# A nanobody against the helical face of PatD

A tyrosine stands out on a helix crowded with glutamates and lysines in PatD, the heterocyst frequency control protein of Tumidithrix elongata. This helical surface is the site for our binder, a 122-residue nanobody.

The target sequence is: MTYTQPEERSMGNNQYIFLKEKLEKLKEELGQVSDRDTNSVKHLGQLHSEIQSFFQSQILDIPISSASSELEEKILSYYVELNKQLKLLGVDFTMLQVARNPTTWQQRQQQAIARLSTLISYCEALLEVRF

The starting nanobody is: QVQLVESGGGLVQPGGSLRLSCAASGFTSDISLMGWYRQAPGKQRELVARFHESLPPYYADSVKGRFTISGDNAKNTVYLQMNSLKPEDTAVYYCNALQTNPADPFDPDSYWGQGTQVTVSS

This is the structural model for those sequences.
């Protein structure tokens, strides 16, 4: 049976889905890169920069439409944590680009992958919050 | 004790200016986000402006170009410069601070000031 009920998602839900999908792709691609592939690491860093710009312009800069101040505070809390983790992810990609030791590189790759999983879980939580 | 203290409200004629200040004290860790909300009689509280040190500020459409939010990180203080004030800007203005909880990032601490009245009337 196909789901046929009217779309109940707000404009914000569409943006959370796009953010989640971009993060999932970035995580998948990062998991396939080796320490010898410096051009791929640079490309992933640019993808991260694009994701961060999207978050700023399409999520952070948009007024929260909410029925209550308690719900708004929870949504803002996710935004604060998303912003923090997206900024730290940028640091992760910078460190991947400069790491010379293969063990250090793998440790930083694992940290970035874990951070992407955290970011994705925040998007999932936002999608489950009802307005 | 955590406190947010607003100041700078008052009565002003249309076209006038006011500068609101909010000083935060008693926090044991960094404040993640500060902002100004307002509530007119009979209306819901609405976000006016949001400040974050490393991001462009956010403004509600109704105040863009007229209001400017800024911060002084050394003093844990946020300011709202309100220019070209209109009668529609009449409200109680509240400072808000959001402090994320590292132990539970999905249950943040939210703090509110007592509010400062802004009245725009001829």
């Amino acid at each position: 049976m196909t789901y046929t009920q009217p779309e109940e998602r707000s404009m914000g839900n569409n943006q959370y889905i796009f953010l989640k999908e971009k993060l999932e792709k970035l995580k998948e691609e990062l998991g396939q890169v080796s320490d010898r592939d410096t051009n791929s690491v640079k490309h992933l860093g640019q993808l991260h920069s694009e994701i961060q710009s999207f978050f700023q312009s399409q999520i952070l800069d948009i007024p929260i439409s909410s029925a209550s101040s308690e719900l708004e505070e929870k949504i803002l809390s996710y935004y604060v944590e998303l912003n923090k983790q997206l900024k730290l992810l940028g640091v992760d990609f910078t460190m991947l680009q400069v790491a010379r030791n293969p063990t250090t590189w793998q440790q930083r790759q694992q940290q970035a992958i874990a951070r992407l999983s955290t970011l994705i879980s925040y998007c999932e939580a936002l999608l489950e919050v009802r307005f | 004790q955590v406190q947010l203290v607003e100041s700078g409200g008052g009565l002003v004629q249309p076209g006038g200016s006011l500068r609101l200040s909010c000083a935060a004290s008693g926090f044991t860790s960094d404040i993640s986000l500060m902002g100004w909300y307002r509530q007119a009689p009979g209306k819901q509280r609405e976000l006016v402006a949001r400040f974050h040190e490393s991001l462009p500020p956010y403004y509600a459409d109704s105040v863009k170009g007229r209001f400017t939010i800024s911060g002084d990180n050394a003093k844990n203080t946020v300011y709202l410069q309100m220019n070209s004030l209109k009668p529609e800007d009449t409200a109680v203005y509240y400072c808000n601070a959001l402090q994320t909880n590292p132990a539970d990032p999905f249950d943040p601490d939210s703090y509110w000031g007592q509010g400062t009245q802004v009245t725009v009337s001829s």

Every structure and binding change here is a computational prediction, not an observation. Numbering runs sequentially along each chain, rather than by an antibody scheme.

## Around the three CDR loops

In round 1, p.Thr100Val leaves predicted binding essentially unchanged. This CDR3 substitution swaps a hydroxyl for a methyl, but neither the starting nanobody nor the variant can be placed reliably on PatD, so there are no contacts to compare.

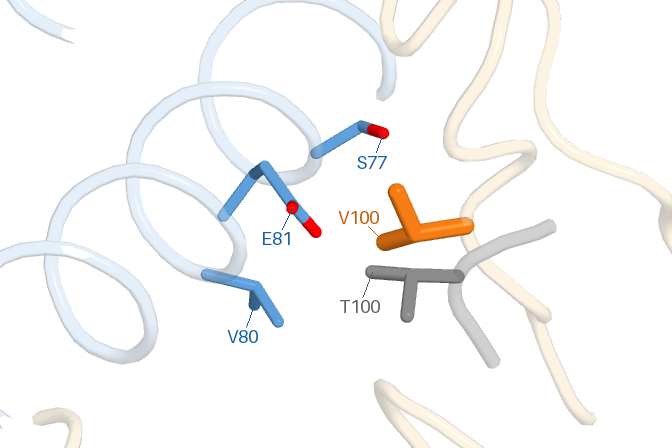
Here p.Thr100Val appears with the old side chain gray, the new one orange, and target Ser77, Val80 and Glu81 blue. Only one of the repeated predictions is pictured each time, with dashes for its possible hydrogen bonds; a bond that most other predictions lack is treated as absent in the text.

Introducing p.Ala103Arg in round 2 keeps the computed affinity about where it was. A long, positive side chain in CDR3 still leaves the docking uncertain.

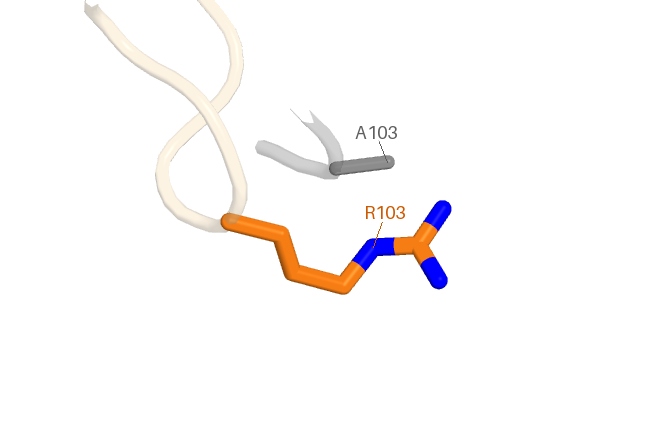
The p.Ala103Arg site has no target residue near enough to draw.

Round 3, p.Arg50Asn, probably leaves the nanobody binding less tightly, according to the model. CDR2 gives up charge and reach, though without a dependable complex I cannot name a lost contact.

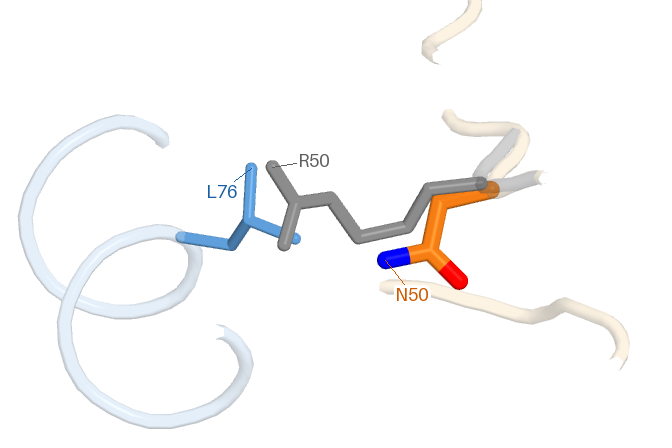
The p.Arg50Asn site is shown with target Leu76.

In round 4, p.Ser32Asn makes little difference to predicted binding. One polar CDR1 side chain replaces another, and the orientation stays unresolved.

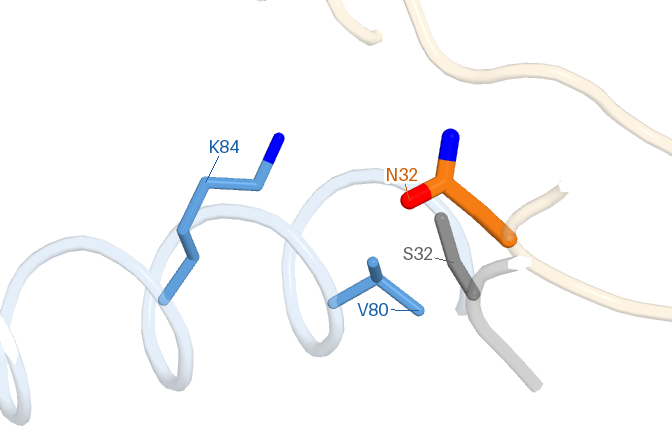
The p.Ser32Asn site is shown with target Val80 and Lys84.

Introducing p.Arg50Ala, p.Pro56Thr and p.Tyr58Ser together in round 5 lowers the expected affinity. CDR2 sheds a charge, a backbone restraint and an aromatic ring, with no trustworthy contacts to say which matters. The starting sequence remains the running best.

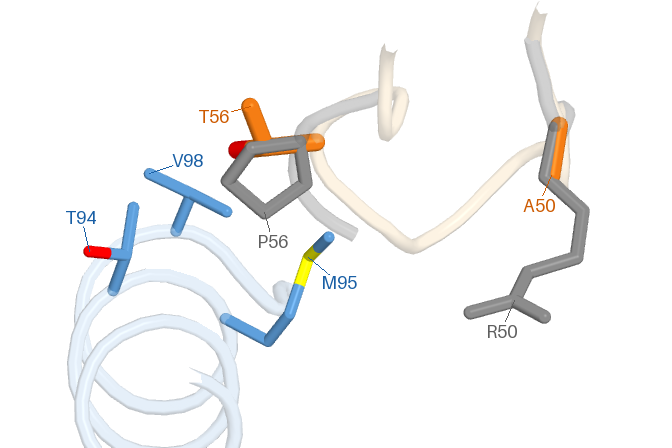
The p.Pro56Thr and p.Arg50Ala sites appear with target Thr94, Met95 and Val98.

## CDR3 and the helix around target Lys74

With p.Phe106Tyr in round 6, the nanobody is predicted to bind far more tightly. A defined complex now emerges, in which Tyr106 of CDR3 rests against target Lys74 and Tyr78 and makes backbone hydrogen bonds with both. A ring suits the lysine's aliphatic stem and the neighbouring aromatic. The added hydroxyl may make it a better match for polar surroundings, although the contacts do not establish how. This becomes the running best.

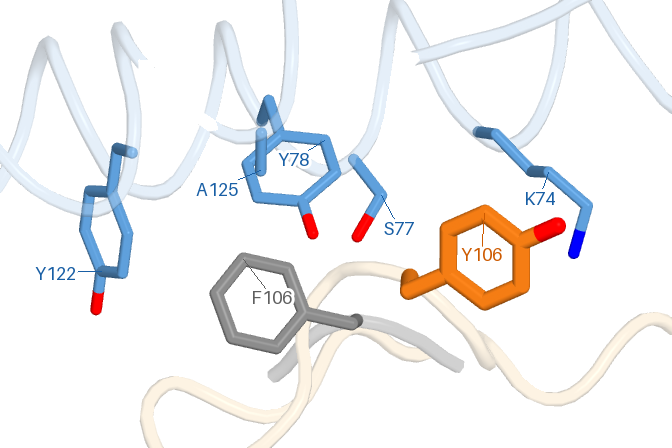
The p.Phe106Tyr site is shown with target Lys74, Ser77, Tyr78 and Tyr122.

In round 7, p.Tyr106Leu greatly weakens modelled binding. The ring that lay against target Lys74 and Tyr78 is gone, and so is any reliable placement. Hydrophobicity alone is apparently insufficient, and we keep tyrosine.

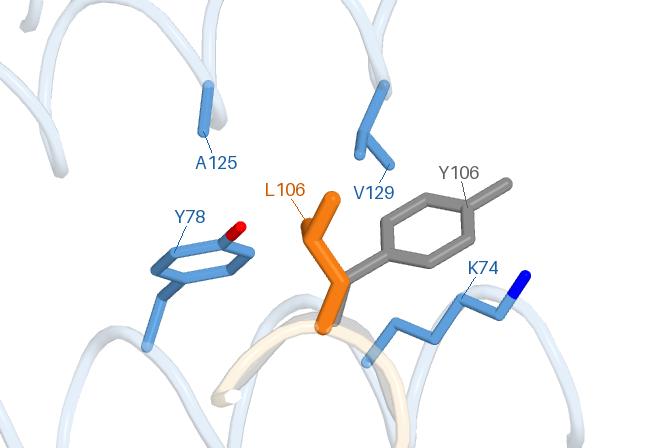
The p.Tyr106Leu site appears with target Lys74, Tyr78, Ala125 and Val129.

Introducing p.Leu98Ile in round 8 roughly preserves the predicted affinity. Both isomers sit against target Glu73, suggesting that this CDR3 contact is indifferent to where the side chain branches. Leucine stays.

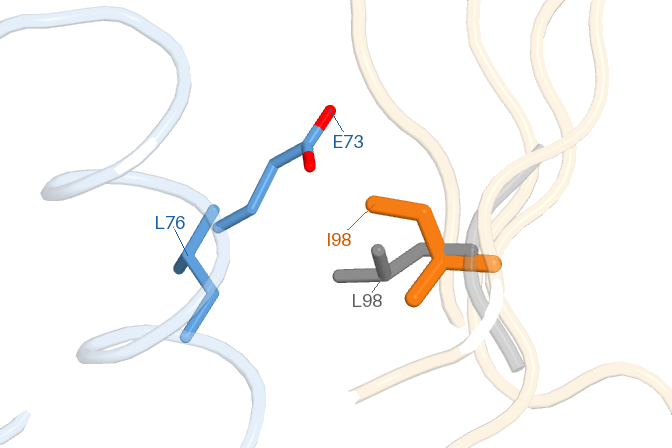
The p.Leu98Ile site is shown with target Glu73 and Leu76.

Round 9, p.Asp107Pro, is expected to leave the nanobody binding much less tightly. Its Asp107 forms a salt bridge with target Lys74, whereas the variant has no convincing docking. Proline removes the charge, but also restricts the backbone beside the binder's Tyr106, which could be the greater cost. Aspartate is retained.

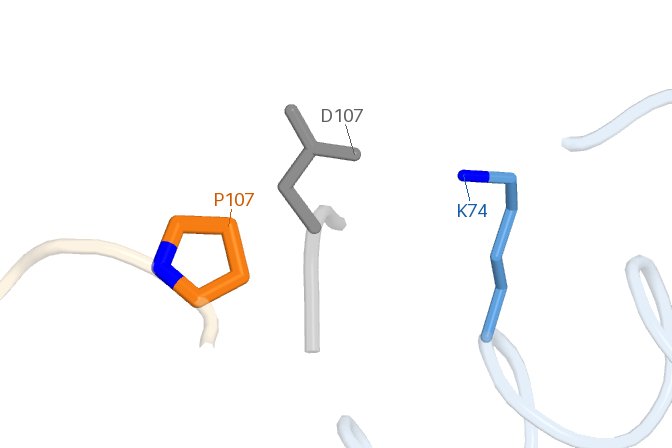
The p.Asp107Pro site is shown with target Lys74.

## Beside target Leu76 and Glu73

In round 10, p.Arg50Met sharply weakens computed binding. Arg50 of CDR2 leans on target Leu76, a job methionine might seem able to do, yet the complex becomes uncertain. Together with the asparagine result, this suggests that arginine's charged tip or full reach matters. The leucine contact alone does not explain it, and arginine stays.

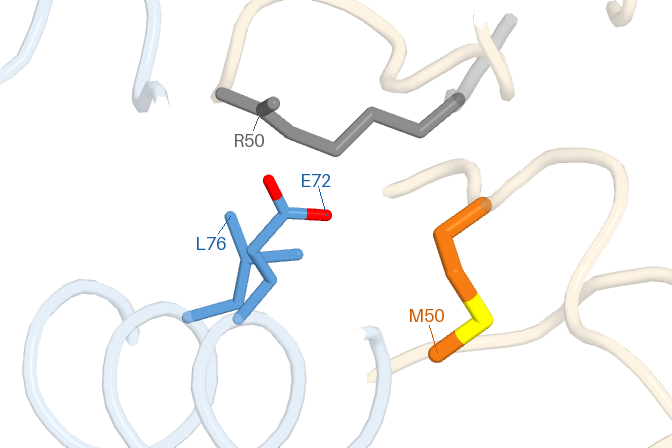
The p.Arg50Met site appears with target Glu72 and Leu76.

Introducing p.Ser110Arg in round 11 raises the predicted affinity. At the end of CDR3, serine's hydrogen bond to target Glu73 becomes a salt bridge, and framework Tyr37 gains a hydrogen bond to the same glutamate. Meanwhile, binder Leu55 loses its packing against target Asn83, as does binder Tyr58 against target Pro63. Better pairing of the carboxylate seems to outweigh those losses, and Arg110 joins Tyr106 in the running best.

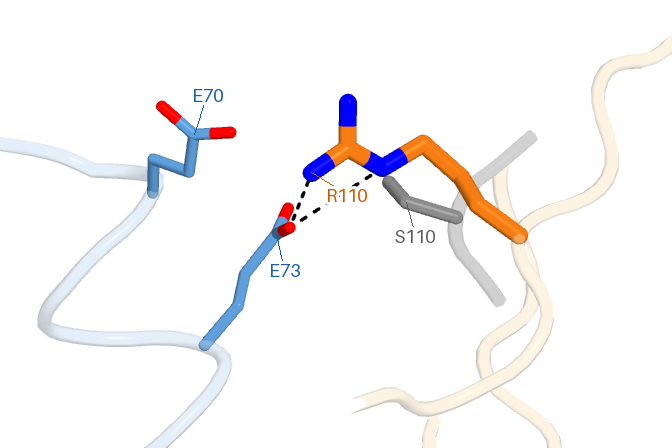
The p.Ser110Arg site is shown with target Glu70 and Glu73.

## CDR3 across target Tyr78, Glu81 and Tyr122

Round 12, p.Tyr106Arg, probably loosens binding, as modelled. Arginine still lies against target Tyr78, but loses tyrosine's packing and backbone hydrogen bond with target Lys74. A positive charge may be unwelcome beside that lysine, and the substitution is dropped.

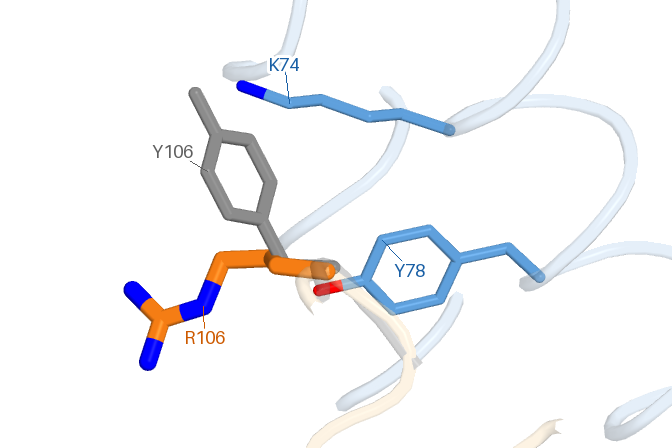
The p.Tyr106Arg site appears with target Lys74 and Tyr78.

In round 13, p.Leu55Pro, p.Pro102Leu and p.Pro105Ala together severely weaken predicted binding. In the running best, Leu55 of CDR2 meets target Leu60. In CDR3, Pro102 rests on target Glu81 and has a backbone hydrogen bond with target Tyr122, while Pro105 nestles among target Tyr78, Glu81 and Tyr122 and has one with target Ser77. The variant cannot be positioned with confidence and is set aside. Changing prolines could reshape both loops, but this round cannot apportion the blame.

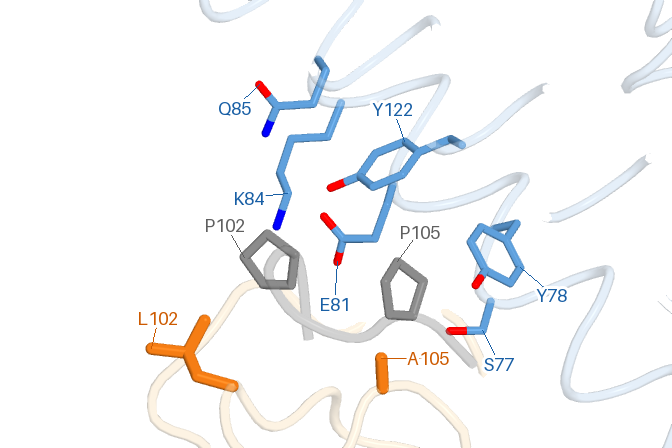
The p.Pro105Ala and p.Pro102Leu sites appear with target Ser77, Tyr78, Glu81 and Tyr122.

Introducing p.Pro102Leu alone in round 14 greatly lowers the computed affinity. Leucine touches target Tyr122, but lacks proline's backbone hydrogen bond to it and its packing on target Glu81. Binder Thr100 also loses its packing against target Ser77 and Val80 and its hydrogen bond to Glu81. New contacts, from binder Leu33 and Arg50 to target Glu73 and from binder Leu55 to target Leu76, do not compensate. I read this as a shift of the whole nanobody once the loop loses a restraint. Proline stays.

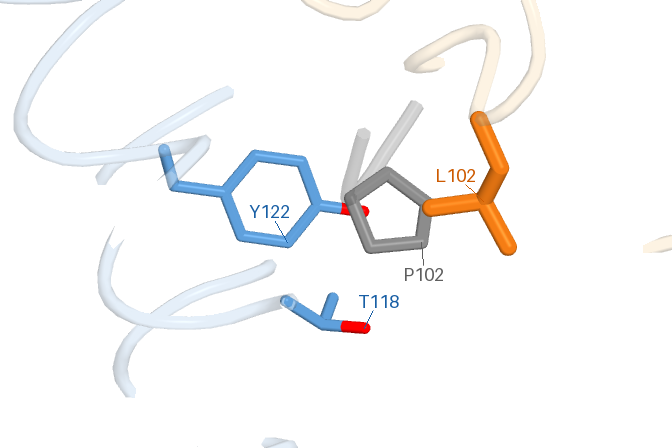
The p.Pro102Leu site is shown with target Thr118 and Tyr122.

With p.Pro102Tyr in round 15, the nanobody is predicted to bind less tightly. Tyrosine keeps the backbone hydrogen bond to target Tyr122, reaches target Gln85 and Thr118, and hydrogen-bonds to the latter, but gives up the Glu81 contact. It costs less than the smaller leucine, so bulk alone is an unlikely explanation. Proline's shape and its fit against the glutamate appear worth more than the new contacts, and it is kept.

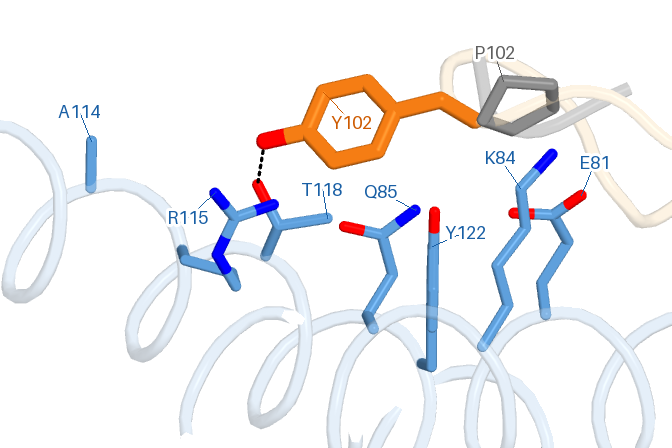
The p.Pro102Tyr site appears with target Glu81, Gln85, Thr118 and Tyr122.

## Along the helix from target Asn83 to Lys74

In round 16, p.Leu33Ile, p.Ser54Ala and p.Asp107Asn together strengthen modelled binding. In CDR1, Ile33 covers target Leu76 and Val80, as leucine did. In CDR2, Ala54 gives up serine's hydrogen bond to target Asn83 and only grazes target Gln56, Leu60 and Asn83. The binder's Asp107 by now merely brushes target Lys74, and asparagine does likewise. These contacts do not explain the gain, and no single substitution can take the credit. All three enter the running best.

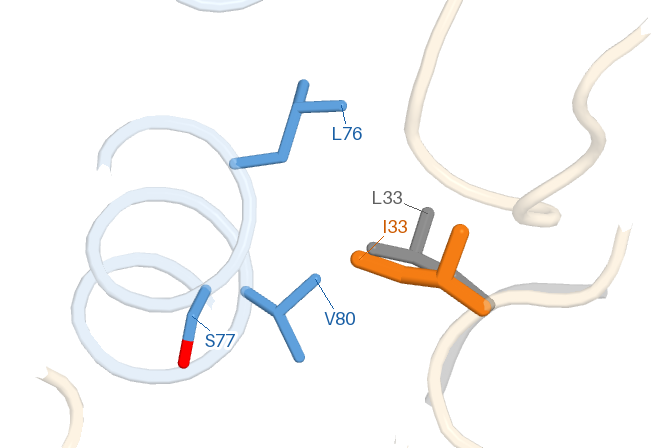
The p.Leu33Ile site is shown with target Leu76, Ser77 and Val80.

Introducing p.Tyr106Gly in round 17 lowers the expected affinity. Tyrosine lies against target Lys74, Tyr78 and Val129, with a backbone hydrogen bond to Lys74, whereas glycine scarcely reaches Lys74 and Tyr78. Binder Leu55 picks up target Tyr79, but that apparently cannot make up for the missing ring and a more flexible loop. Tyrosine stays.

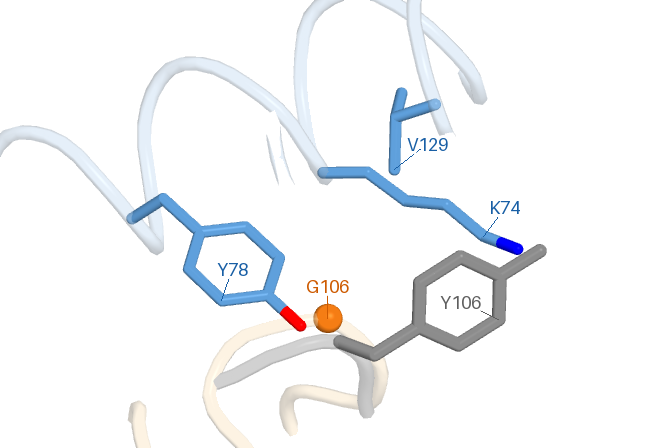
The p.Tyr106Gly site appears with target Lys74, Tyr78 and Val129.

## The whole interface

The overall best is the round 16 design, carrying p.Leu33Ile, p.Ser54Ala, p.Phe106Tyr, p.Asp107Asn and p.Ser110Arg. It has a confidently modelled interface and is predicted to bind far better than the start.

Its sequence is: QVQLVESGGGLVQPGGSLRLSCAASGFTSDISIMGWYRQAPGKQRELVARFHEALPPYYADSVKGRFTISGDNAKNTVYLQMNSLKPEDTAVYYCNALQTNPADPYNPDRYWGQGTQVTVSS

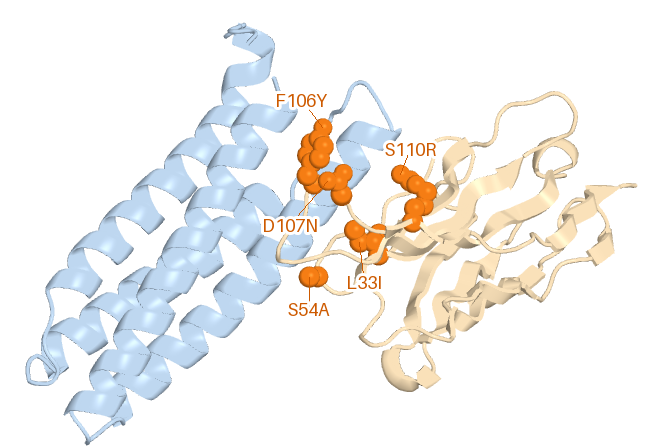
The final complex shows PatD in pale blue and the nanobody in pale orange, with side chains that differ from the start as orange spheres.

The predictions favor a binder that lays CDR3 along the helix bearing target Tyr78. Position 106 prefers tyrosine, against target Lys74, Tyr78 and Val129, over phenylalanine, leucine, arginine or glycine. Binder Pro102 and Pro105 supply compact rings against target Glu81 and Tyr122, though only Pro102 is tested alone, and binder Thr100 hydrogen-bonds to that glutamate.

At the acidic end of the helix, the predictions favor long, positive side chains: binder Arg110 pairs with target Glu73, supported by framework Tyr37, and binder Arg50 pairs with target Glu72 in the final complex. Aliphatic side chains cover the nonpolar patches, with binder Ile33 on target Leu76 and Val80 and binder Leu55 on target Leu60. The changes to avoid in the nanobody, on this computed evidence, are replacing Tyr106, Arg50 or Pro102, and putting proline at position 107.